# Substitution by substitution through a nanobody interface

The target is a dinitrogenase iron-molybdenum cofactor biosynthesis domain-containing protein.

Target sequence: MKIAVTAAGNDLDSQVDPRFGRCQQFIIIDSETNDIQVLKNPNAGLSGGAGVQTAQLLADKKIDVVLTGNVGPNAIRTLNAAGIKVYTGIQGTVGDSVNMFKEGKLTEASQPTVDSHFGMGRGGRGRNNKF

Starting nanobody, numbered sequentially along the chain: QVQLQESGGGLVQAGGSLRLSCAVSGSFFSIDTADWYRQAPGKQRELVASLTSGGITKYADSVKGRFTITRDNAKNTVYLQMNSLKPEDTAVYYCHALIKLSPDTPLLNEYWGQGTQVTVSS

Structure prediction before any mutation:
């Protein structure tokens, strides 16, 4: 799976950037190969809509999981609609946050909205269209 | 398929100079950022010098004025000129790069070399 972390720098020792939509970049870790990519965030300078635009960018890059500090409700909805799991309140280094995620020590931020949105959307969309 | 290969390490007396080279080979579009890191025994790896494609350089305080990072785009090679070497510069030096594999992506891929030993005798 691909894990994206909002980052203040270019490596695993970098601090997590607390901002989702306006972070400078993401460090993307492939959990199976441990390969690392850096995704520069073109939305860091937007006057508005940065959260939703950044969520769409991650969806286009087929990200499975986001680790970040803070994220707005519109960005969370966009990420969840794309099937991306969101973990918030992350502090410390990028590497430590990935290790905590792999150890199951993080709690998904989207769970409070799951009962009405994910149940309907997942069941309806997956079965309605195709095999 | 991108590989980084360091060369130019070795033993040198204090006050001497070395030039490290990092040859980047394989299939890629461009080198976005090139860096040198070092790691002394029992210490964490630290950034020594950084050079972006826009020509912005950054140096660790301990090496400013003594070390110079450069690149030769025609040869896909990154250099670290190390002057006025001190025993505390003794470490394994690693080449590091963020590389763009195709022209149409904002994604940069990370690559490391295997490292080259630099030993500065007192």
């Amino acid at each position: 799976m691909k894990i994206a972390v909002t980052a203040a720098g270019n490596d695993l020792d970098s601090q997590v950037d607390p901002r989702f939509g306006r972070c400078q970049q993401f460090i993307i870790i492939d959990s199976e190969t441990n390969d690392i990519q850096v995704l520069k965030n073109p939305n860091a300078g937007l006057s508005g809509g940065a959260g939703v635009q950044t969520a769409q960018l991650l969806a286009d890059k087929k990200i499975d999981v986001v680790l970040t500090g803070n994220v707005g409700p519109n960005a969370i909805r966009t990420l969840n609609a794309a099937g991306i799991k969101v973990y918030t309140g992350i502090q410390g280094t990028v590497g430590d946050s990935v290790n905590m995620f792999k150890e199951g020590k993080l709690t998904e931020a989207s769970q409070p909205t799951v009962d009405s949105h994910f149940g309907m959307g997942r069941g309806g969309r997956g079965r309605n269209n195709k095999f | 398929q991108v590989q980084l290969q360091e060369s130019g390490g070795g033993l040198v007396q204090a006050g001497g100079s070395l030039r490290l080279s990092c040859a980047v080979s394989g299939s890629f579009f461009s080198i976005d950022t090139a860096d040198w890191y070092r790691q002394a025994p029992g210490k964490q790896r630290e950034l020594v010098a950084s050079l972006t494609s826009g020509g912005i350089t950054k140096y660790a305080d301990s090496v400013k004025g003594r070390f110079t990072i450069t690149r030769d785009n025609a040869k896909n090679t990154v250099y670290l000129q190390m002057n006025s070497l001190k025993p505390e510069d003794t470490a394994v030096y690693y080449c590091h790069a963020l590389i763009k594999l195709s022209p149409d992506t904002p994604l940069l891929n990370e690559y490391w070399g295997q490292g080259t030993q630099v030993t500065v005798s007192s």

Every structure and binding outcome described here comes from computational prediction, not from measurement.

## Step 1: Asp32Glu

True or false: Asp32Glu would impair recognition of the target?

Result: True. Predicted recognition is poorer than for the starting design, which remains the template, the best design so far and the basis for the next substitution.

The binder's Asp32 sits in CDR1, the first of its binding loops, and only grazes target Lys40. Glutamate keeps the negative charge but carries it one carbon farther out, and the variant has no reliable modelled position on the target. Charge alone therefore seems insufficient here, and side-chain length may matter too.

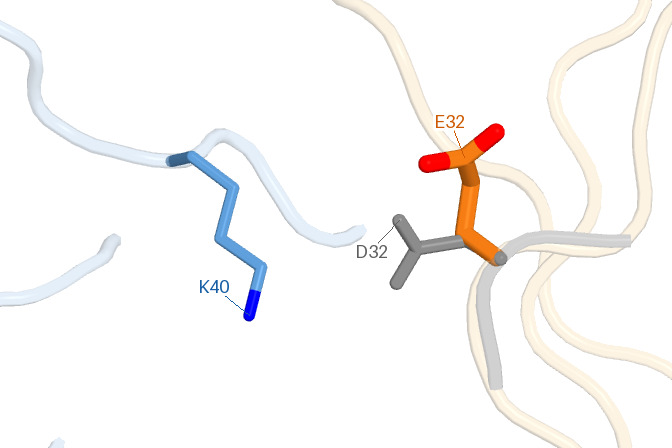
Asp32Glu beside target Lys40, with the variant laid onto the earlier design's pose, the old side chain in gray, the new one in orange and the target residue in blue. Dashes in these pictures mark polar contacts in a single prediction; only those that persist from model to model count as bonds in the text.

## Step 2: Thr105Ile

With Thr105Ile, is binding to the target tightened or loosened?

Result: Loosened, going by the prediction. The template keeps Thr105.

This residue lies in the binder's CDR3 loop, in marginal contact with target Lys61. Isoleucine is branched like threonine but is larger and has no hydroxyl, and with it the complex cannot be modelled confidently. A polar group may be preferable near the lysine, though so faint a contact does little to explain the loss.

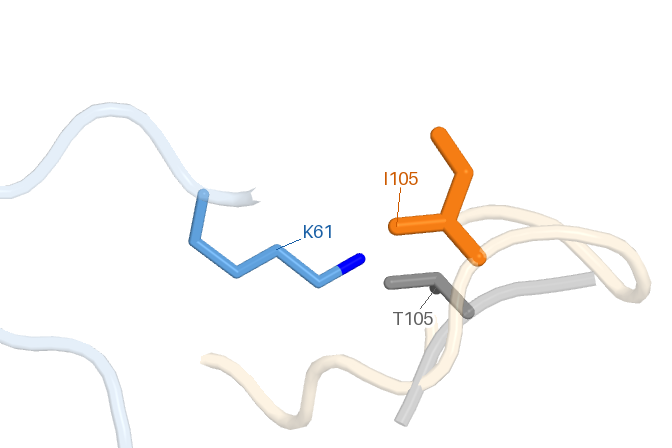
Thr105Ile and target Lys61, with the variant overlaid on the earlier design's pose.

## Step 3: Leu98Tyr

Does the Leu98Tyr variant bind less or more avidly than the template?

Result: Less avidly, as computed, so Leu98 stays.

The binder's Leu98, also in CDR3, rests against target Asn10 and Val38. With tyrosine in its place, no convincing bound arrangement emerges. A plausible reading is that leucine fits this spot closely, and a long, rigid ring tipped with a hydroxyl cannot occupy the same space.

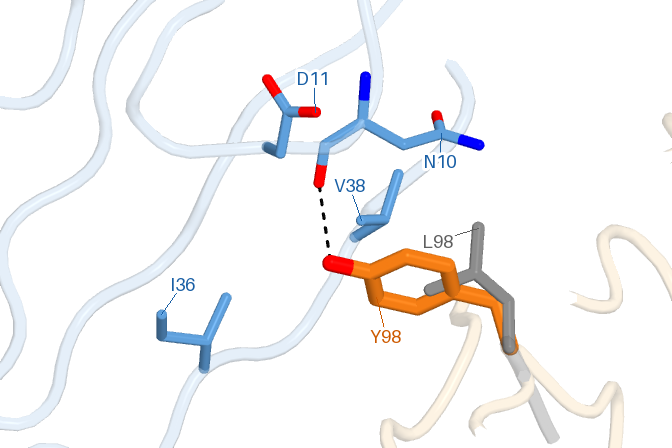
Leu98Tyr with target Asn10, Asp11, Ile36 and Val38.

## Step 4: Pro106Asp

What is the expected binding outcome of Pro106Asp?

Result: Probably much improved binding. This variant becomes the template.

Pro106 in the binder's CDR3 leans on target Leu39. Aspartate preserves that contact and adds a salt bridge to target Lys61, which proline, having no charge, cannot make. The large gain probably comes from pairing opposite charges without giving up the existing packing. Removing the proline ring also frees the backbone, which could contribute.

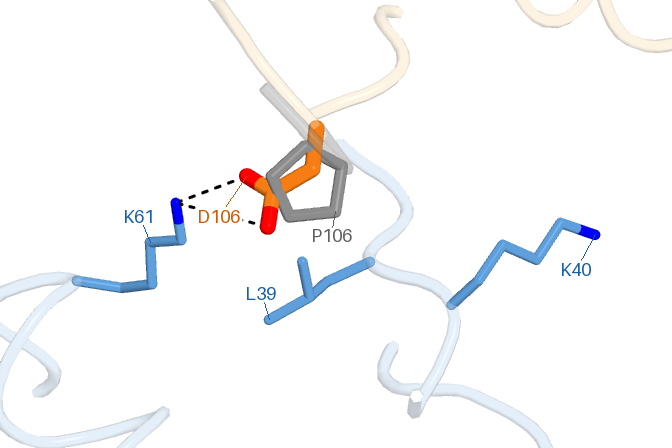
Pro106Asp with target Leu39, Lys40 and Lys61.

## Step 5: Asp32Ser

Does Asp32Ser make this nanobody a better binder?

Result: No, it is predicted to make a far worse one. Asp32 is retained.

In the template, the binder's Asp32 still only brushes target Lys40. Serine is small and polar but uncharged, and the variant finds no dependable placement on the target. Together with the glutamate result, this suggests that position 32 needs both a negative charge and a short reach, although the light contact hardly accounts for so large a drop.

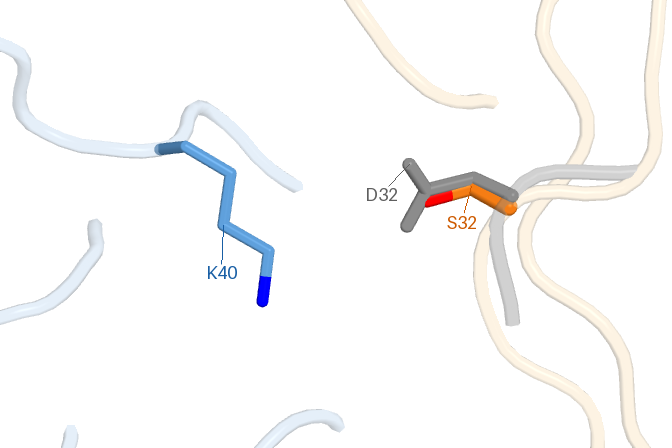
Asp32Ser next to target Lys40.

## Step 6: Glu110Met

Glu110Met: keep or toss, as far as binding goes?

Result: Keep, since predicted binding improves. The template now carries Pro106Asp/Glu110Met.

The binder's Glu110, late in CDR3, lies against Ile36 on a target strand, and their backbones share a hydrogen bond. Methionine maintains both interactions, while elsewhere binder His96 comes into contact with target Asn10. A flexible, nonpolar side chain is probably a better neighbor for isoleucine than a carboxylate, which is costly to shield from water.

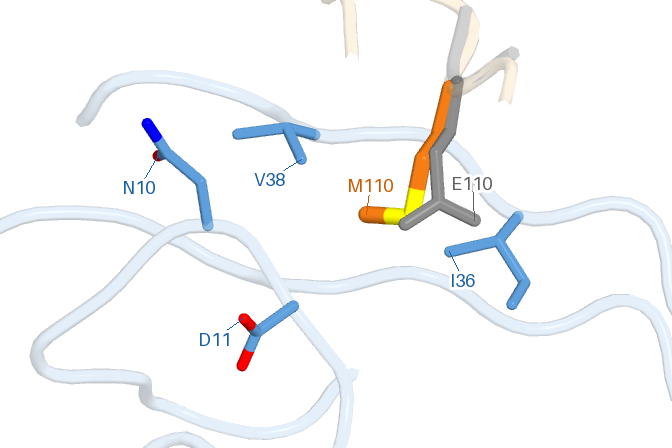
Glu110Met with target Asn10, Asp11, Ile36 and Val38.

## Step 7: Leu107Arg

True or false: Leu107Arg would impair recognition of the target?

Result: True, and the predicted impairment is severe. The template is unchanged.

Leu107 in the binder's CDR3 nestles against target Gln37 and Leu39. Side chains alternate direction along a strand, so these residues present a shared surface. With arginine, the binder can no longer be placed with confidence. The likely problem is that a long, charged side chain is a poor substitute for compact hydrophobic packing.

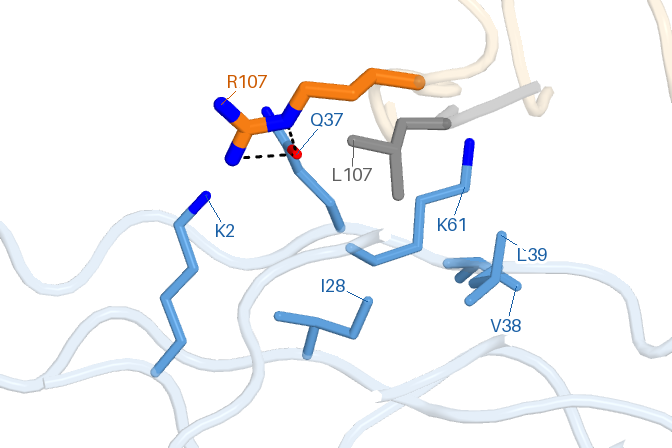
Leu107Arg with target Lys2, Ile28, Gln37, Val38, Leu39 and Lys61.

## Step 8: Asp106Gly

Does Asp106Gly tighten or loosen the hold on the target?

Result: It loosens it, according to the prediction. Asp106 remains.

The binder's Asp106 packs against target Leu39 and pairs with Lys61. Glycine has no side chain to do either job, and merely skims target Val38, Leu39, Lys40 and Lys61. Binder Leu108 also loses its packing against target Val38. Because glycine offers ample backbone freedom, this result suggests that the aspartate side chain itself contributes to the gain in step 4.

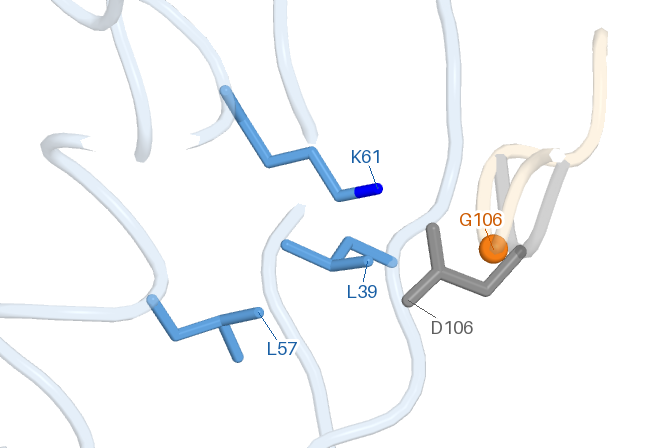
Asp106Gly with target Leu39, Leu57 and Lys61.

## Step 9: Leu107Tyr

Compared with the template, does the Leu107Tyr variant bind less or more avidly?

Result: Less avidly in the model, so the template keeps Leu107.

Tyrosine retains leucine's contacts with target Gln37 and Leu39 and extends to Ile28 and Lys61. Farther along the loop, however, binder Met110 loses both its backbone hydrogen bond and its packing with target Ile36. The larger ring may shift CDR3 along the strand, so that touching more of the target in one place costs a useful attachment in another.

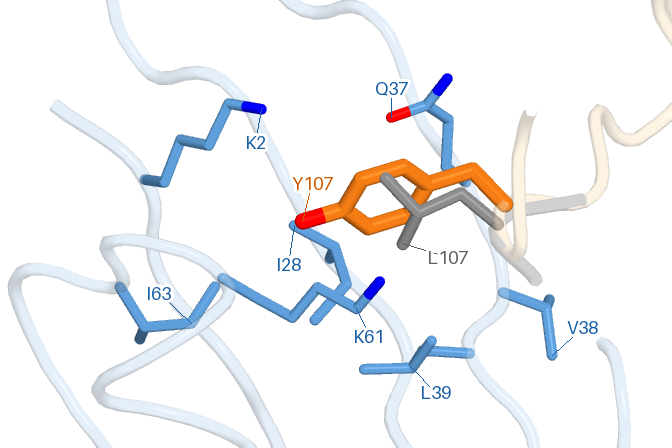
Leu107Tyr among target residues including Ile28, Gln37, Leu39 and Lys61.

## Step 10: His96Arg

What should we expect His96Arg to do to binding?

Result: Binding is predicted to improve. The template becomes His96Arg/Pro106Asp/Glu110Met.

The binder's His96, at the base of CDR3, simply rests against Asn10 in a target loop. Arginine hydrogen-bonds to both the backbone and the side chain of that asparagine. Its length and its guanidinium group, rich in hydrogen-bond donors, seem well suited to this polar site. The benefit apparently outweighs the loss of packing between binder Leu108 and target Lys40.

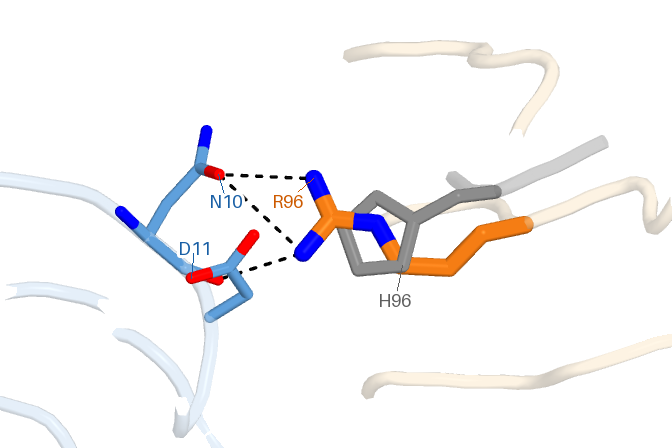
His96Arg with target Asn10 and Asp11.

## Step 11: Asp106Trp

Is the nanobody a better binder with Asp106Trp?

Result: No, the prediction is for a much worse one. Asp106 stays.

Tryptophan gives up aspartate's contact with target Leu39 and its salt bridge to Lys61. It lies against target Lys40 and Pro42 instead, forming a backbone hydrogen bond with Lys40. Binder Leu108 regains contact with that lysine, but binder Arg96 loses its bond to the side chain of target Asn10. Proline, glycine and tryptophan all trail aspartate here, which points to the charge pair as the valuable feature.

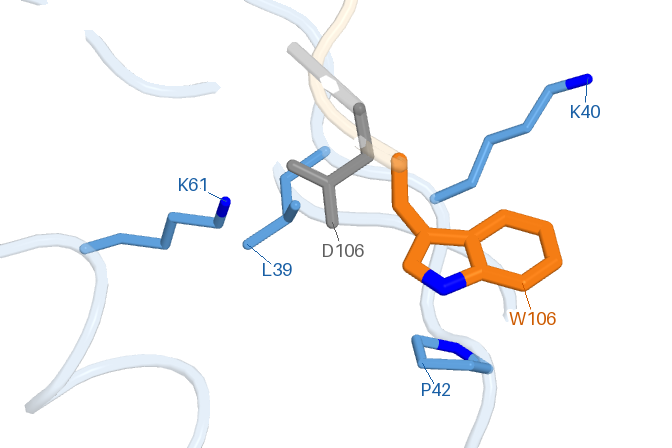
Asp106Trp with target Leu39, Lys40, Pro42 and Lys61.

## Step 12: Leu107His

For binding, is Leu107His one to keep or to toss?

Result: Toss, because computed binding worsens sharply.

Where the binder's leucine covers target Gln37 and Leu39, histidine yields no trustworthy model of the complex. Its ring is flat and polar, with a very different surface from leucine's branched hydrocarbon. With arginine and tyrosine also falling short, position 107 appears to favor a moderately sized aliphatic side chain.

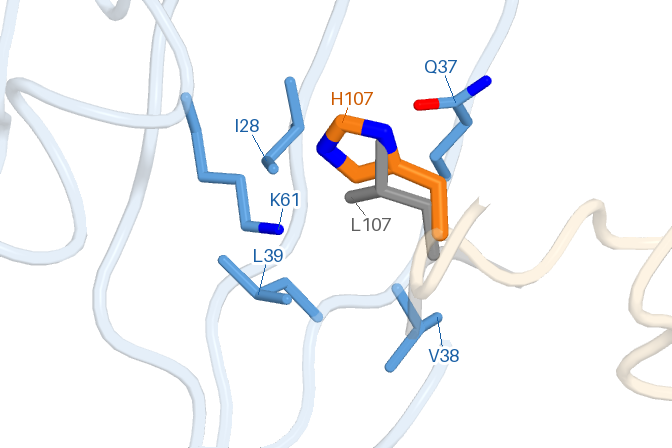
Leu107His with target Ile28, Gln37, Val38, Leu39 and Lys61.

## Step 13: Arg96Ile

True or false: Arg96Ile would impair recognition of the target?

Result: True, by a wide margin in the prediction. The template keeps Arg96.

The binder's arginine hydrogen-bonds to target Asn10, whereas isoleucine makes no lasting contact with the target. Its side chain is shorter and has no donors to offer. Histidine at least touches Asn10 and arginine bonds to it, so reach and polarity both seem to count at this position.

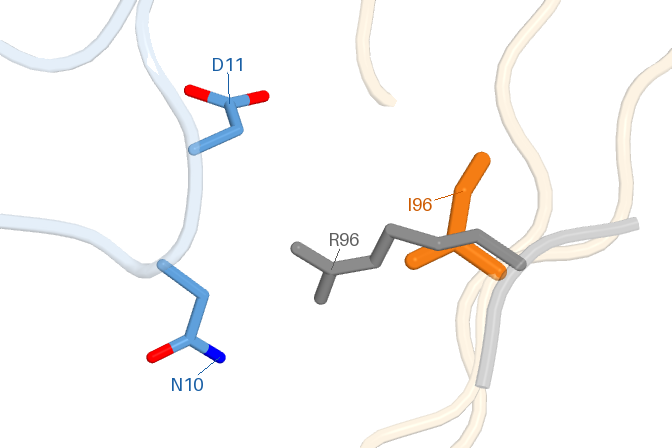
Arg96Ile with target Asn10 and Asp11.

## Step 14: Asn109Lys

With Asn109Lys, does binding become tighter or looser?

Result: Much looser, as modelled. Asn109 is retained.

Asn109 in the binder's CDR3 hydrogen-bonds to target Gln37 in the starting design, but in the current template it only lightly meets Ile36 and Gln37. Lysine packs against target Asp35 and Gln37 and forms a salt bridge with Asp35. These contacts look favorable and do not explain the decline. A new salt bridge is no guarantee of a better design.

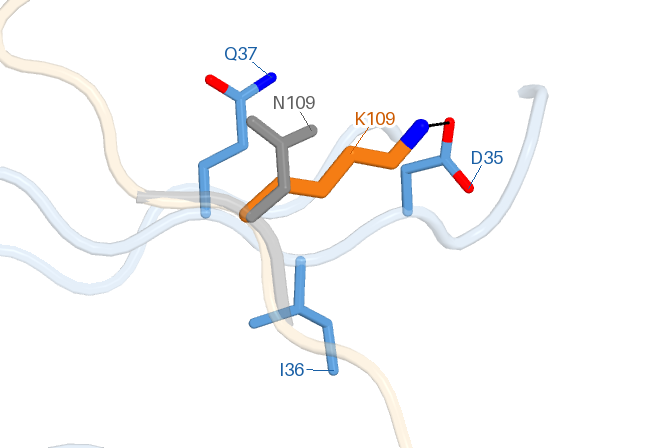
Asn109Lys with target Asp35, Ile36 and Gln37.

## Step 15: Met110Phe

Would the Met110Phe variant bind less or more avidly than the template?

Result: Far less avidly, by prediction. Met110 stays.

Phenylalanine keeps methionine's packing against target Ile36 and also reaches Val38, but the backbone hydrogen bond to Ile36 disappears. Other contacts rearrange. Binder Arg96 trades its bonds to target Asn10 for a salt bridge with Asp11, while binder Thr33 picks up a hydrogen bond to Asn10. Binder Asp106 loses its salt bridge to target Lys61 and gains a backbone bond to Lys40.

The rigid ring seems to displace the loop in a way that flexible methionine does not, so hydrophobicity alone is probably not enough.

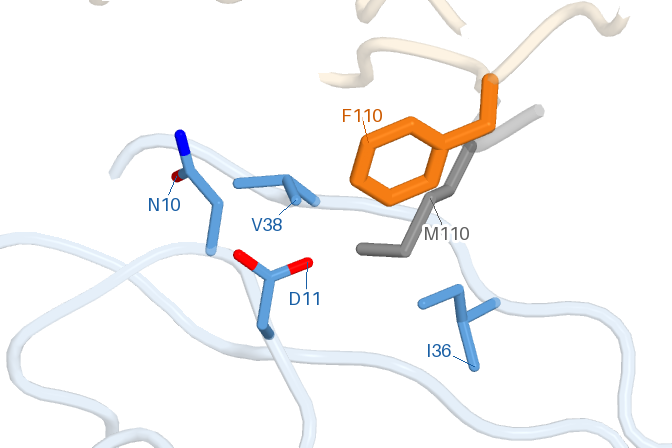
Met110Phe with target Asn10, Asp11, Ile36 and Val38.

## Step 16: Leu98Val

What binding outcome is expected from Leu98Val?

Result: Greatly diminished binding is expected, and the template keeps Leu98.

The binder's leucine spans target Asn10 and Val38, but valine, a carbon shorter, reaches only Val38. Binder Met110 loses its backbone bond to target Ile36, while target Lys40 gains a backbone bond from binder Asp106 and packing from Leu108. Since both the larger tyrosine and the smaller valine fare worse, this site seems selective for leucine's size and shape.

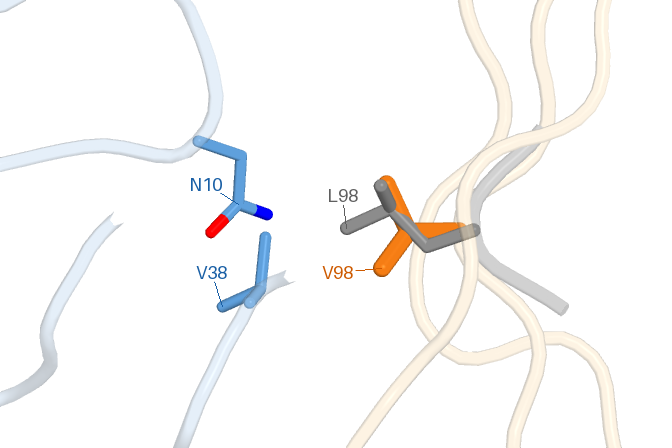
Leu98Val with target Asn10 and Val38.

## Step 17: Asn109Arg

Does Asn109Arg make for a better binder?

Result: No, a far worse one in the computed comparison. The substitution is dropped.

Arginine packs against target Gln37, where asparagine makes only glancing contact with Ile36 and Gln37. The binder's framework residue Tyr37 loses its hydrogen bond to target Asp11, and binder Arg96 leaves target Asn10 for a salt bridge with Asp11. New packing of binder Leu108 against target Lys40, and of binder Met110 against target Asn10, apparently does not compensate. As with lysine, a long, positive side chain seems unwelcome here, though the contacts reveal no shared cause.

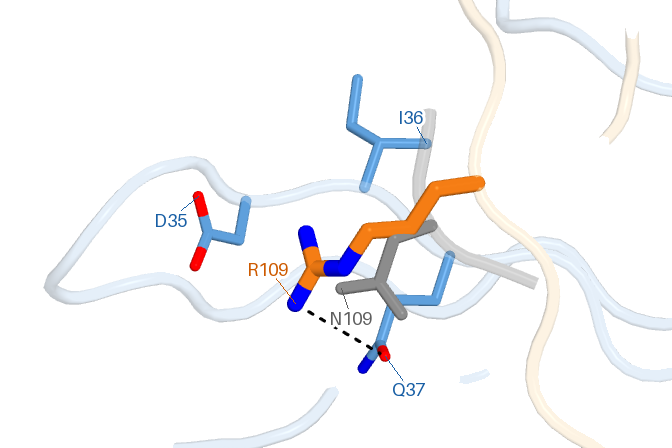
Asn109Arg with target Asp35, Ile36 and Gln37.

## What this target wants from a binder

The best design is His96Arg/Pro106Asp/Glu110Met, which is predicted to bind far better than the starting nanobody and has a confidently modelled interface.

Final sequence: QVQLQESGGGLVQAGGSLRLSCAVSGSFFSIDTADWYRQAPGKQRELVASLTSGGITKYADSVKGRFTITRDNAKNTVYLQMNSLKPEDTAVYYCRALIKLSPDTDLLNMYWGQGTQVTVSS

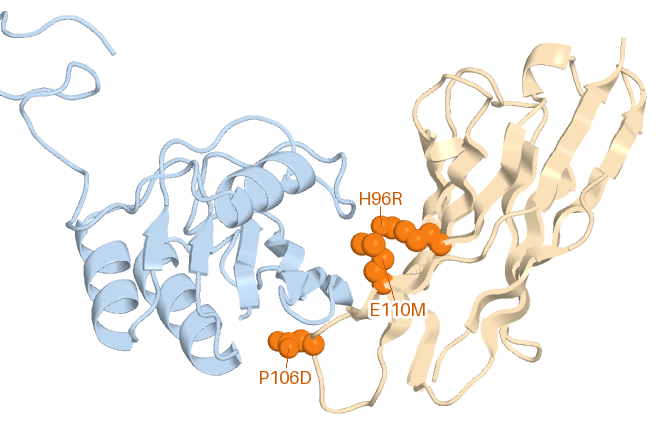
The whole final complex, with the target in pale blue, the binder in pale orange and the side chains of His96Arg/Pro106Asp/Glu110Met as orange spheres.

The predictions favor a CDR3 that lies along the target strand from Ile36 to Lys40, held by backbone hydrogen bonds from binder Leu108 to target Val38 and from binder Met110 to target Ile36. Nonpolar, nonaromatic side chains do best around this pairing: leucine at binder position 98 against target Asn10 and Val38, leucine at 107 against target Gln37 and Leu39, and flexible methionine at 110.

Around that core, the models favor closely matched polar partners. Aspartate at binder position 106 pairs with target Lys61, and aspartate at 32 forms a salt bridge with target Lys40 in the final complex. At the target loop, binder Arg96 hydrogen-bonds to Asn10 and binder Tyr37 to Asp11. The binder's Tyr37 and Leu108 are never varied, so alternatives there remain untested.

The predictions argue against aromatic rings at binder positions 98, 106, 107 and 110, long positive side chains at 107 and 109, shorter side chains at 96, 98 and 106, and glutamate or serine at 32. They favor substitutions that improve the local chemistry while leaving the backbone pairing and its surrounding polar contacts in place.